# Side-chain edits in a nanobody against an AbiEi family antitoxin

The target was a type IV toxin-antitoxin system AbiEi family antitoxin domain-containing protein from Corynebacterium hesseae, possibly a single domain of it.

Target sequence: MKAWTTAELREMGLSKEAIRRKLRAGKLFRVHRGIYSDEWSPLAVARALAHGLSRIHFTGKTAREIHLGRKLTFPLEAEGPRTLKGKNFEVTHSRLSATTKVNDLPVVQVLWAARRLAGLESLVLRPS

Starting nanobody (VHH) sequence: QVQLQESGGGLVQAGGSLRLSCVASGRSISTDLMVWFRQAPGKERKFVAAIIVDETRYAESVKGRFTISRDNAKNTVHLQMNSLKPEDTAVYYCHSLDMDTEEQYWGKGTQVTVSS

A model of the two together, with the target as the first chain:
């Protein structure tokens, strides 16, 4: 499963018409404006969003699904530098979260999400 | 109905090792966030180590010396403590967080005392 922005597809030599043909043929899927995937699934959409949107990471139920190794479900829940709503996802504004990667998906650290536990608020949790 | 029971604490000399166990009953903890905390007398409870699935995290003061692990077949979490120091002296608590319901469970604790 691979993801591209419009700029990347054009840099690879695809015209706007070639992109439209691939969309009609079901060989390419538009995840969001300017963001494409070669597959349609919650996982493929998550990877495409992480590739095409600046500085997002998954949160909420999507983070729980990622950390638990469960199948992802729509809608996807993420955080980023600004609020954005799409058909199958929502990005909420977040100023600061401790993040990591699981299966190449950017996601909040579990201990950051569970900071309400006593003694965790002062701990800065980072990838190794 | 859900219970966590810690064991494996005791008195040990500095440089020694102990292995703590936390056995859960009443539910499976295989997909829980499992955490060890410790509390020295007169001090606040502090994070020691956490495990969820295969992801682990450690407090800086124990990194390289302590190892958290999970045995899902026995519904148990372990804390292997090596190169123990007097400052590791505390009551150690097992904690579980149900990732679906966000319910939390605590054990009653096990005393670890490290003498010089």
């Amino acid at each position: 499963m691979k993801a591209w922005t419009t700029a990347e597809l054009r840099e690879m030599g695809l015209s706007k018409e070639a992109i439209r043909r691939k969309l009609r043929a079901g060989k390419l899927f538009r995840v969001h404006r300017g963001i494409y995937s070669d597959e349609w699934s919650p996982l493929a959409v998550a990877r495409a969003l992480a590739h095409g949107l600046s500085r997002i990471h998954f949160t909420g139920k999507t983070a729980r699904e990622i950390h638990l190794g469960r199948k992802l479900t729509f809608p996807l829940e993420a955080e980023g530098p600004r609020t954005l709503k799409g058909k199958n996802f929502e990005v909420t504004h977040s100023r600061l979260s401790a993040t990591t990667k699981v299966n190449d998906l950017p996601v909040v650290q579990v201990l950051w999400a569970a900071r309400r536990l006593a003694g965790l608020e002062s701990l800065v949790l980072r990838p190794s | 109905q859900v219970q966590l029971q810690e064991s494996g604490g005791g008195l040990v000399q500095a440089g020694g090792s102990l292995r703590l166990s936390c056995v859960a009953s009443g539910r499976s903890i295989s997909t829980d966030l499992m955490v060890w905390f410790r509390q020295a007398p007169g001090k606040e409870r502090k994070f020691v180590a956490a495990i969820i699935v295969d992801e682990t995290r450690y407090a800086e003061s124990v990194k390289g010396r302590f190892t958290i692990s999970r045995d899902n077949a026995k519904n148990t979490v372990h804390l292997q403590m090596n190169s123990l120091k007097p400052e590791d002296t505390a009551v150690y608590y097992c904690h579980s967080l149900d990732m679906d319901t966000e319910e939390q469970y605590w054990g009653k604790g096990t005393q670890v005392t490290v003498s010089s």

The site considered here comprised the target's helical residues Arg64, His67, Leu68, Val110, Leu111, Ala114, Leu117 and Ala118, and its loop residues Arg70, Gln109, Leu120, Leu123, Val124 and Leu125. Numbering is sequential along each chain and follows no antibody scheme.

All structures and binding outcomes were computed, and none was measured. Each mutant carried one edit to the running best, initially the starting nanobody, which had no reliably predicted binding mode.

## Q104W

Q104W, in CDR3, was predicted to be unfavorable for binding. It exchanged a flexible amide for a bulky indole. Neither version docked convincingly, so no contact could account for the decline, and the edit was dropped.

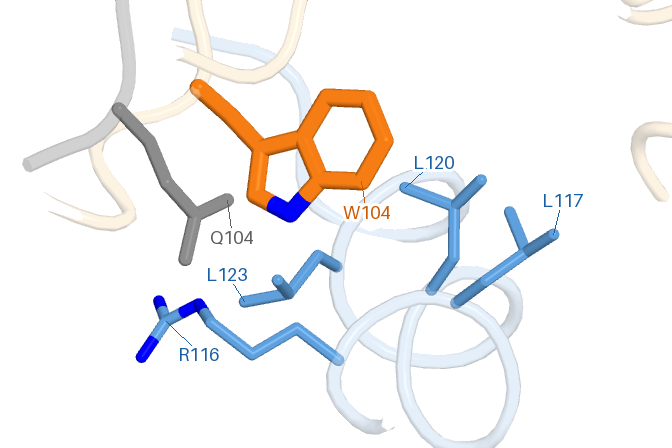
Q104W near target Arg116, Leu117, Leu120 and Leu123, with the old side chain gray, the new one orange and target residues blue. In every panel, a dashed line is a polar contact in that particular model; only those that persist from model to model count as bonds in the text.

## E55I

Compared with the running best, the binder carrying E55I in CDR2 showed a loss of predicted affinity. Isoleucine removed a negative charge and the side chain's capacity for hydrogen bonding. The placement remained uncertain, leaving the cause open, and Glu55 stayed.

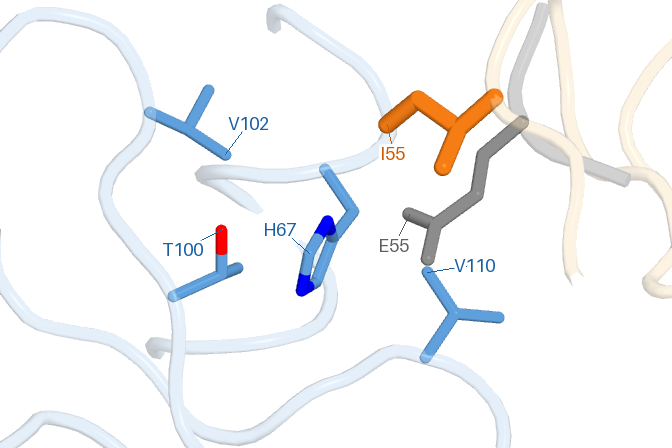
E55I with target His67, Thr100, Val102 and Val110.

## L97D

Benchmarked against the running best, the L97D mutant ranked lower for predicted binding and was discarded. A hydrophobic CDR3 side chain had become a carboxylate, which is costly to bury, but there was no dependable complex in which to check that explanation.

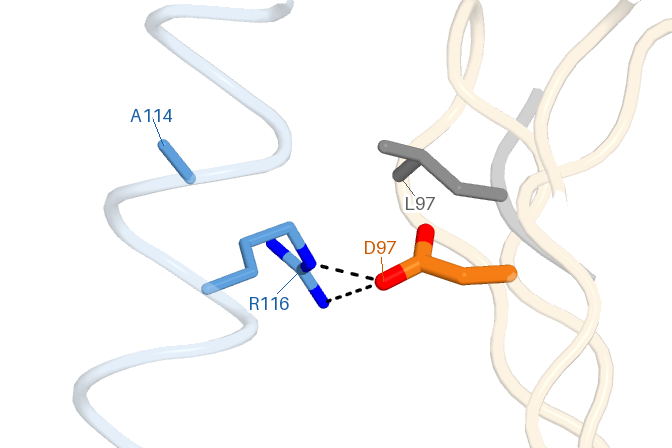
L97D with target Ala114 and Arg116.

## I52L

I52L, in CDR2, likely made the binder neither tighter nor looser in the model. The swap moved a branch while preserving size and hydrophobicity. The nanobody still lacked a settled orientation, and Ile52 was retained.

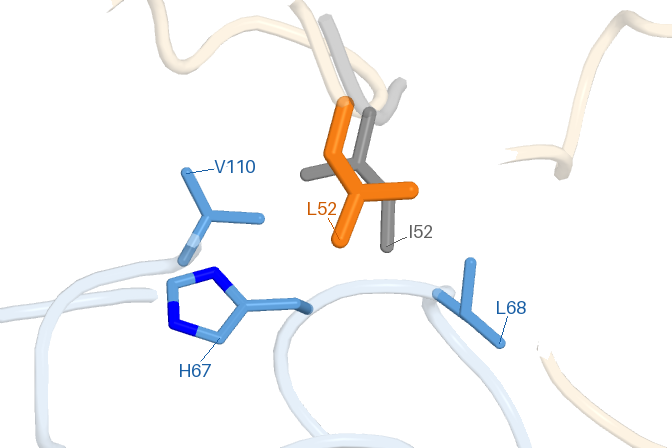
I52L with target His67, Leu68 and Val110.

## E102R

E102R appeared to impair computed binding. It reversed a CDR3 charge, potentially unhelpful near an arginine-bearing site, although neither structure was trustworthy enough to show repulsion. The starting nanobody remained the running best.

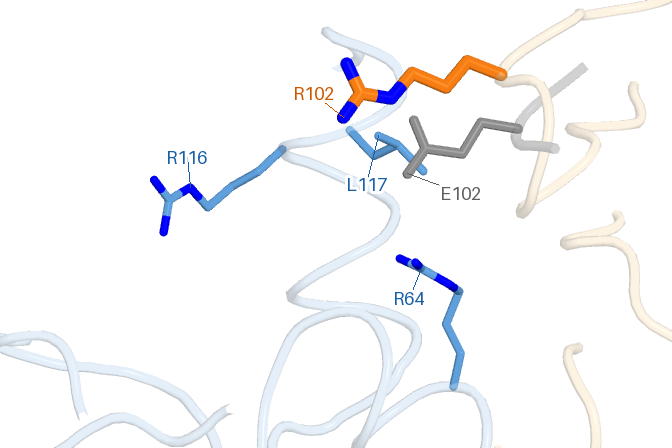
E102R with target Arg64, Arg116 and Leu117.

## V53L

V53L, in CDR2, was predicted to be strongly favorable for binding. Where the valine version had no reliable placement, the mutant adopted a well-defined one, with Leu53 against the target's helical His67 and Leu68. Leucine reaches one carbon farther than valine, plausibly enough to engage the imidazole ring and the neighboring aliphatic side chain. This mutant became the running best.

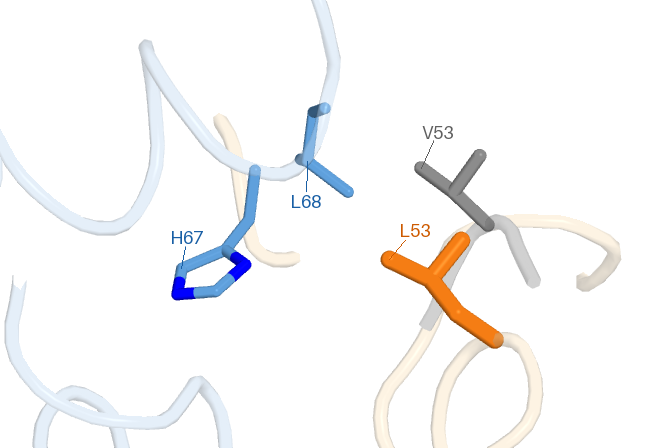
V53L with target His67 and Leu68.

## L53N

Compared with the running best, the binder carrying L53N showed a large loss of predicted affinity. Leu53 had rested on target His67 and Leu68, whereas with asparagine the complex became uncertain again. Asparagine has a similar branched outline but a polar tip, suggesting that shape without hydrophobicity was insufficient. Leu53 was kept.

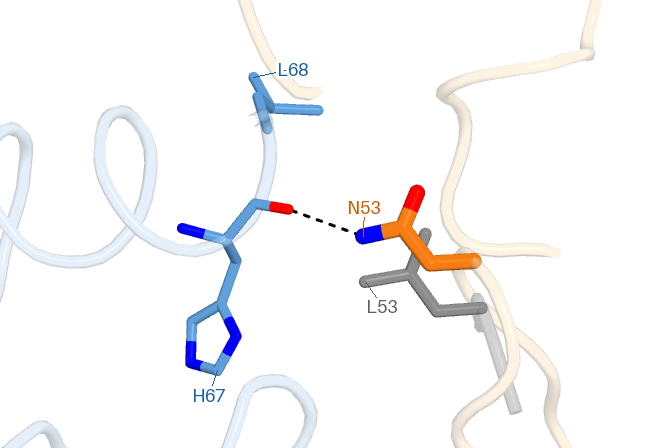
L53N with target His67 and Leu68.

## D32N

Benchmarked against the running best, the D32N mutant ranked about equally for predicted binding. Neither side chain at this CDR1 position touched the target consistently, which probably explained why neutralizing the charge mattered so little. The edit was not adopted.

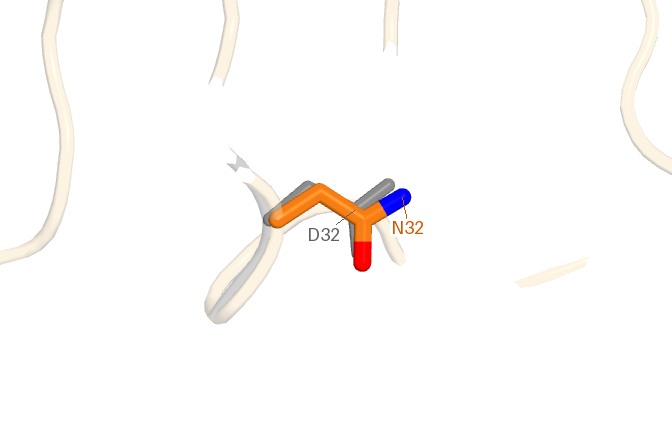
D32N, with no target residue close enough to be drawn.

## Q104H

Q104H likely left the modelled binder neither tighter nor looser. Histidine, like glutamine, hydrogen-bonded to the backbone of target Leu117, so the imidazole seemed an adequate substitute for the amide. Elsewhere, binder Leu33 met target Leu111, while binder Glu55 gained packing with target Gln109 and a hydrogen bond to the Val110 backbone. These additions brought no evident advantage, and Gln104 stayed.

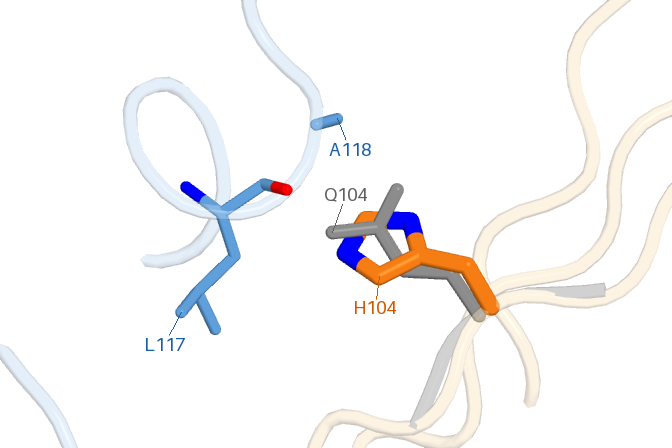
Q104H with target Leu117 and Ala118.

## D100Q

D100Q, in CDR3, appeared to impair computed binding severely. Asp100 had formed a salt bridge with the target's loop residue Arg70, and glutamine offered only a hydrogen bond to it. The partner was preserved but the charge pairing was lost, suggesting that electrostatic attraction mattered here, though the extra length may also have contributed. Asp100 was retained.

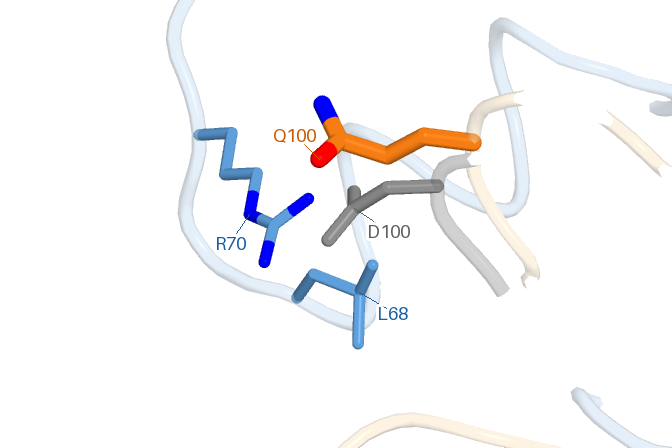
D100Q with target Leu68 and Arg70.

## M99W

M99W, in CDR3, was predicted to be strongly unfavorable for binding and was rejected. Met99 had nestled among target Arg64, Leu68 and Ala114, with its backbone hydrogen-bonded to Arg64. With tryptophan, no credible binding mode remained. A slender, flexible methionine can adapt to a space that a broad, rigid indole probably could not enter.

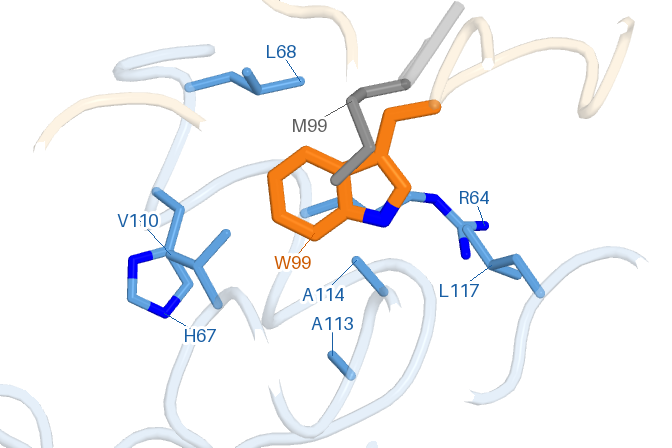
M99W with target residues including Arg64, Leu68, Val110 and Ala114.

## L53E

Compared with the running best, the binder carrying L53E showed a large loss of predicted affinity. Leucine's packing against target His67 and Leu68 gave way to an unresolved placement, so Leu53 stayed. Together, the variants suggested that this position needed both reach and hydrophobicity: valine was too short, while asparagine and glutamate were too polar.

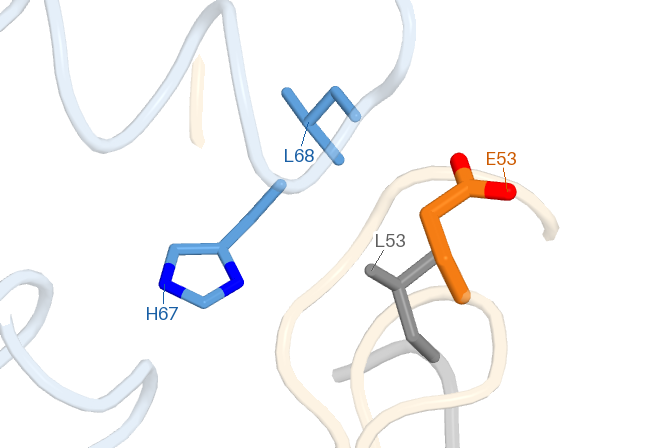
L53E with target His67 and Leu68.

## L97F

Benchmarked against the running best, the L97F mutant ranked lower for predicted binding and was set aside. Leu97 had touched target Leu117, and phenylalanine reached Ala118 as well. Binder Leu33, Phe37 and Leu53 gained packing with target Ala114, Leu123 and Val110, respectively, but binder Phe47, Met99 and Glu102 lost theirs with target Leu120, Leu68 and Leu117. The ring may have enlarged its own footprint at the expense of the surrounding fit.

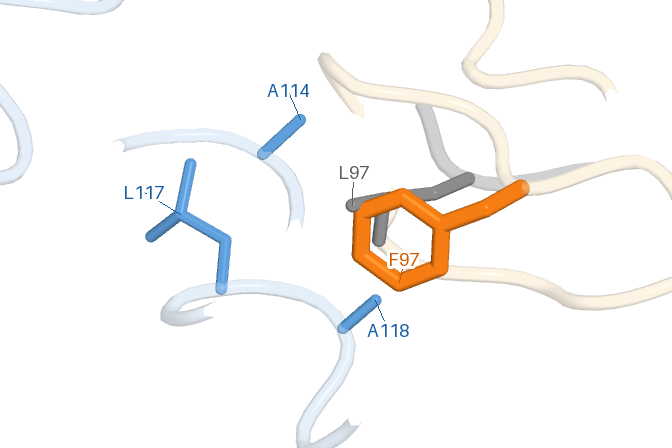
L97F with target Ala114, Leu117 and Ala118.

## I52A

I52A likely made the binder tighter, according to the prediction. Despite its small size, alanine preserved isoleucine's packing against target Val110 and Leu111. Binder Glu55 gained contact with target Gln109 and hydrogen bonds to the Val110 and Leu111 backbone, while binder Met99 lost contact with target Ala114.

Removing bulk may have let CDR2 settle closer, which the equally large leucine would not have allowed. Some of these Glu55 contacts had also appeared with Q104H without benefit, so they were at most a partial explanation. The mutant, carrying Ala52 and Leu53, became the running best.

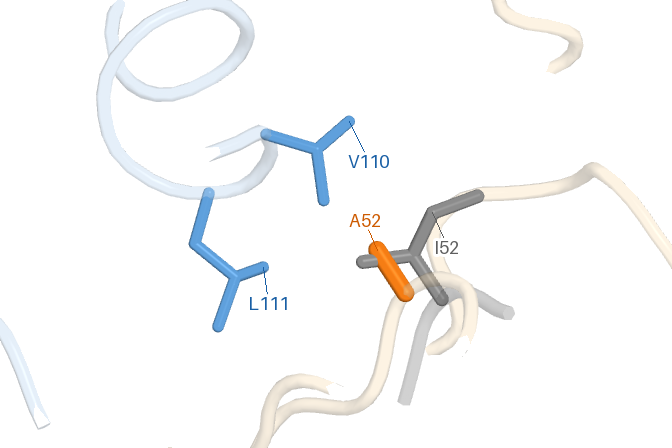
I52A with target Val110 and Leu111.

## Q104H revisited

Q104H, now made alongside Ala52, appeared to have essentially no effect on computed binding. The hydrogen bond to the backbone of target Leu117 again survived. Binder Ala52 lost contact with target Val110, and binder Leu97 with target Ala118, at no apparent cost. The running best kept Gln104.

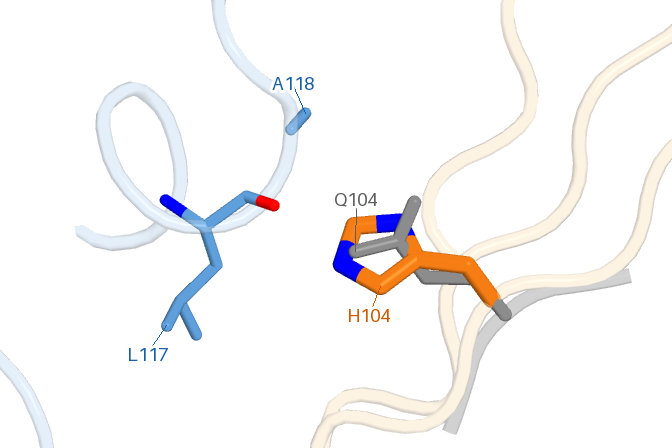
Q104H with target Leu117 and Ala118.

## L97V

L97V was predicted to be favorable for binding and was carried forward. In the running best, Leu97 had contacted target Leu117 and Ala118, whereas valine touched only Leu117. Binder Leu33 and Met99 both gained packing with target Ala114, and binder Arg57 with target Val124. A compact hydrophobic residue seemed to leave its neighbors room to settle, consistent with the poorer results for bulky phenylalanine and charged aspartate, although those were tried in earlier designs.

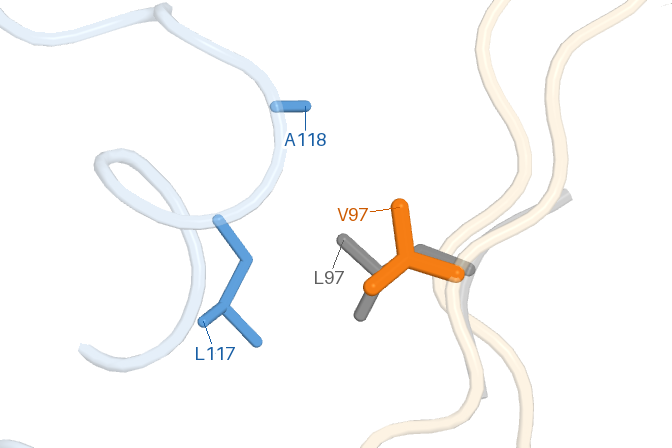
L97V with target Leu117 and Ala118.

## The final design

The best design overall combined I52A, V53L and L97V. Its predicted binding was far better than that of the starting nanobody, and its interface was modelled with confidence.

Final sequence: QVQLQESGGGLVQAGGSLRLSCVASGRSISTDLMVWFRQAPGKERKFVAAIALDETRYAESVKGRFTISRDNAKNTVHLQMNSLKPEDTAVYYCHSVDMDTEEQYWGKGTQVTVSS

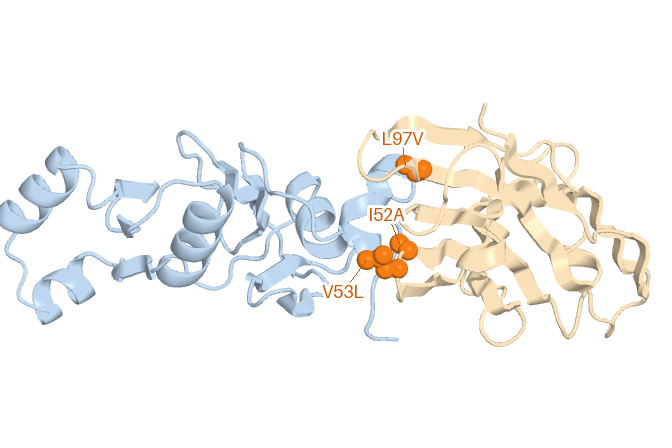
The final complex, with the target pale blue, the binder pale orange and the side chains that differ from the start as orange spheres.

## What this target wants from a binder

The predictions favored closely fitted hydrophobic side chains. Binder position 53 needed leucine's nonpolar reach toward target His67, Leu68 and Val110, and position 99 suited a flexible methionine among target Arg64, Leu68, Val110 and Ala114. Smaller residues did better at positions 52 and 97: alanine against target Val110 and Leu111, and valine against target Leu117.

Polar contacts complemented this packing in the model. Binder Asp100 and Glu102 formed salt bridges with target Arg70 and Arg64, respectively. Binder Glu55 hydrogen-bonded to the backbone of target Val110 and Leu111, and position 104 accepted glutamine or histidine opposite the target's Leu117 backbone. Binder Thr31, Leu33, Arg57 and the framework residues Phe37 and Phe47 completed the interface but were never varied.

The predictions argued against short or polar residues at binder position 53, large aromatics at 97 or 99, and loss of the charge at 100. They also disfavored isoleucine at 55, aspartate at 97, arginine at 102 and tryptophan at 104, though only in a nanobody whose placement was uncertain. Overall, they favored matching each side chain to the available space and keeping acidic partners for the target's Arg64 and Arg70.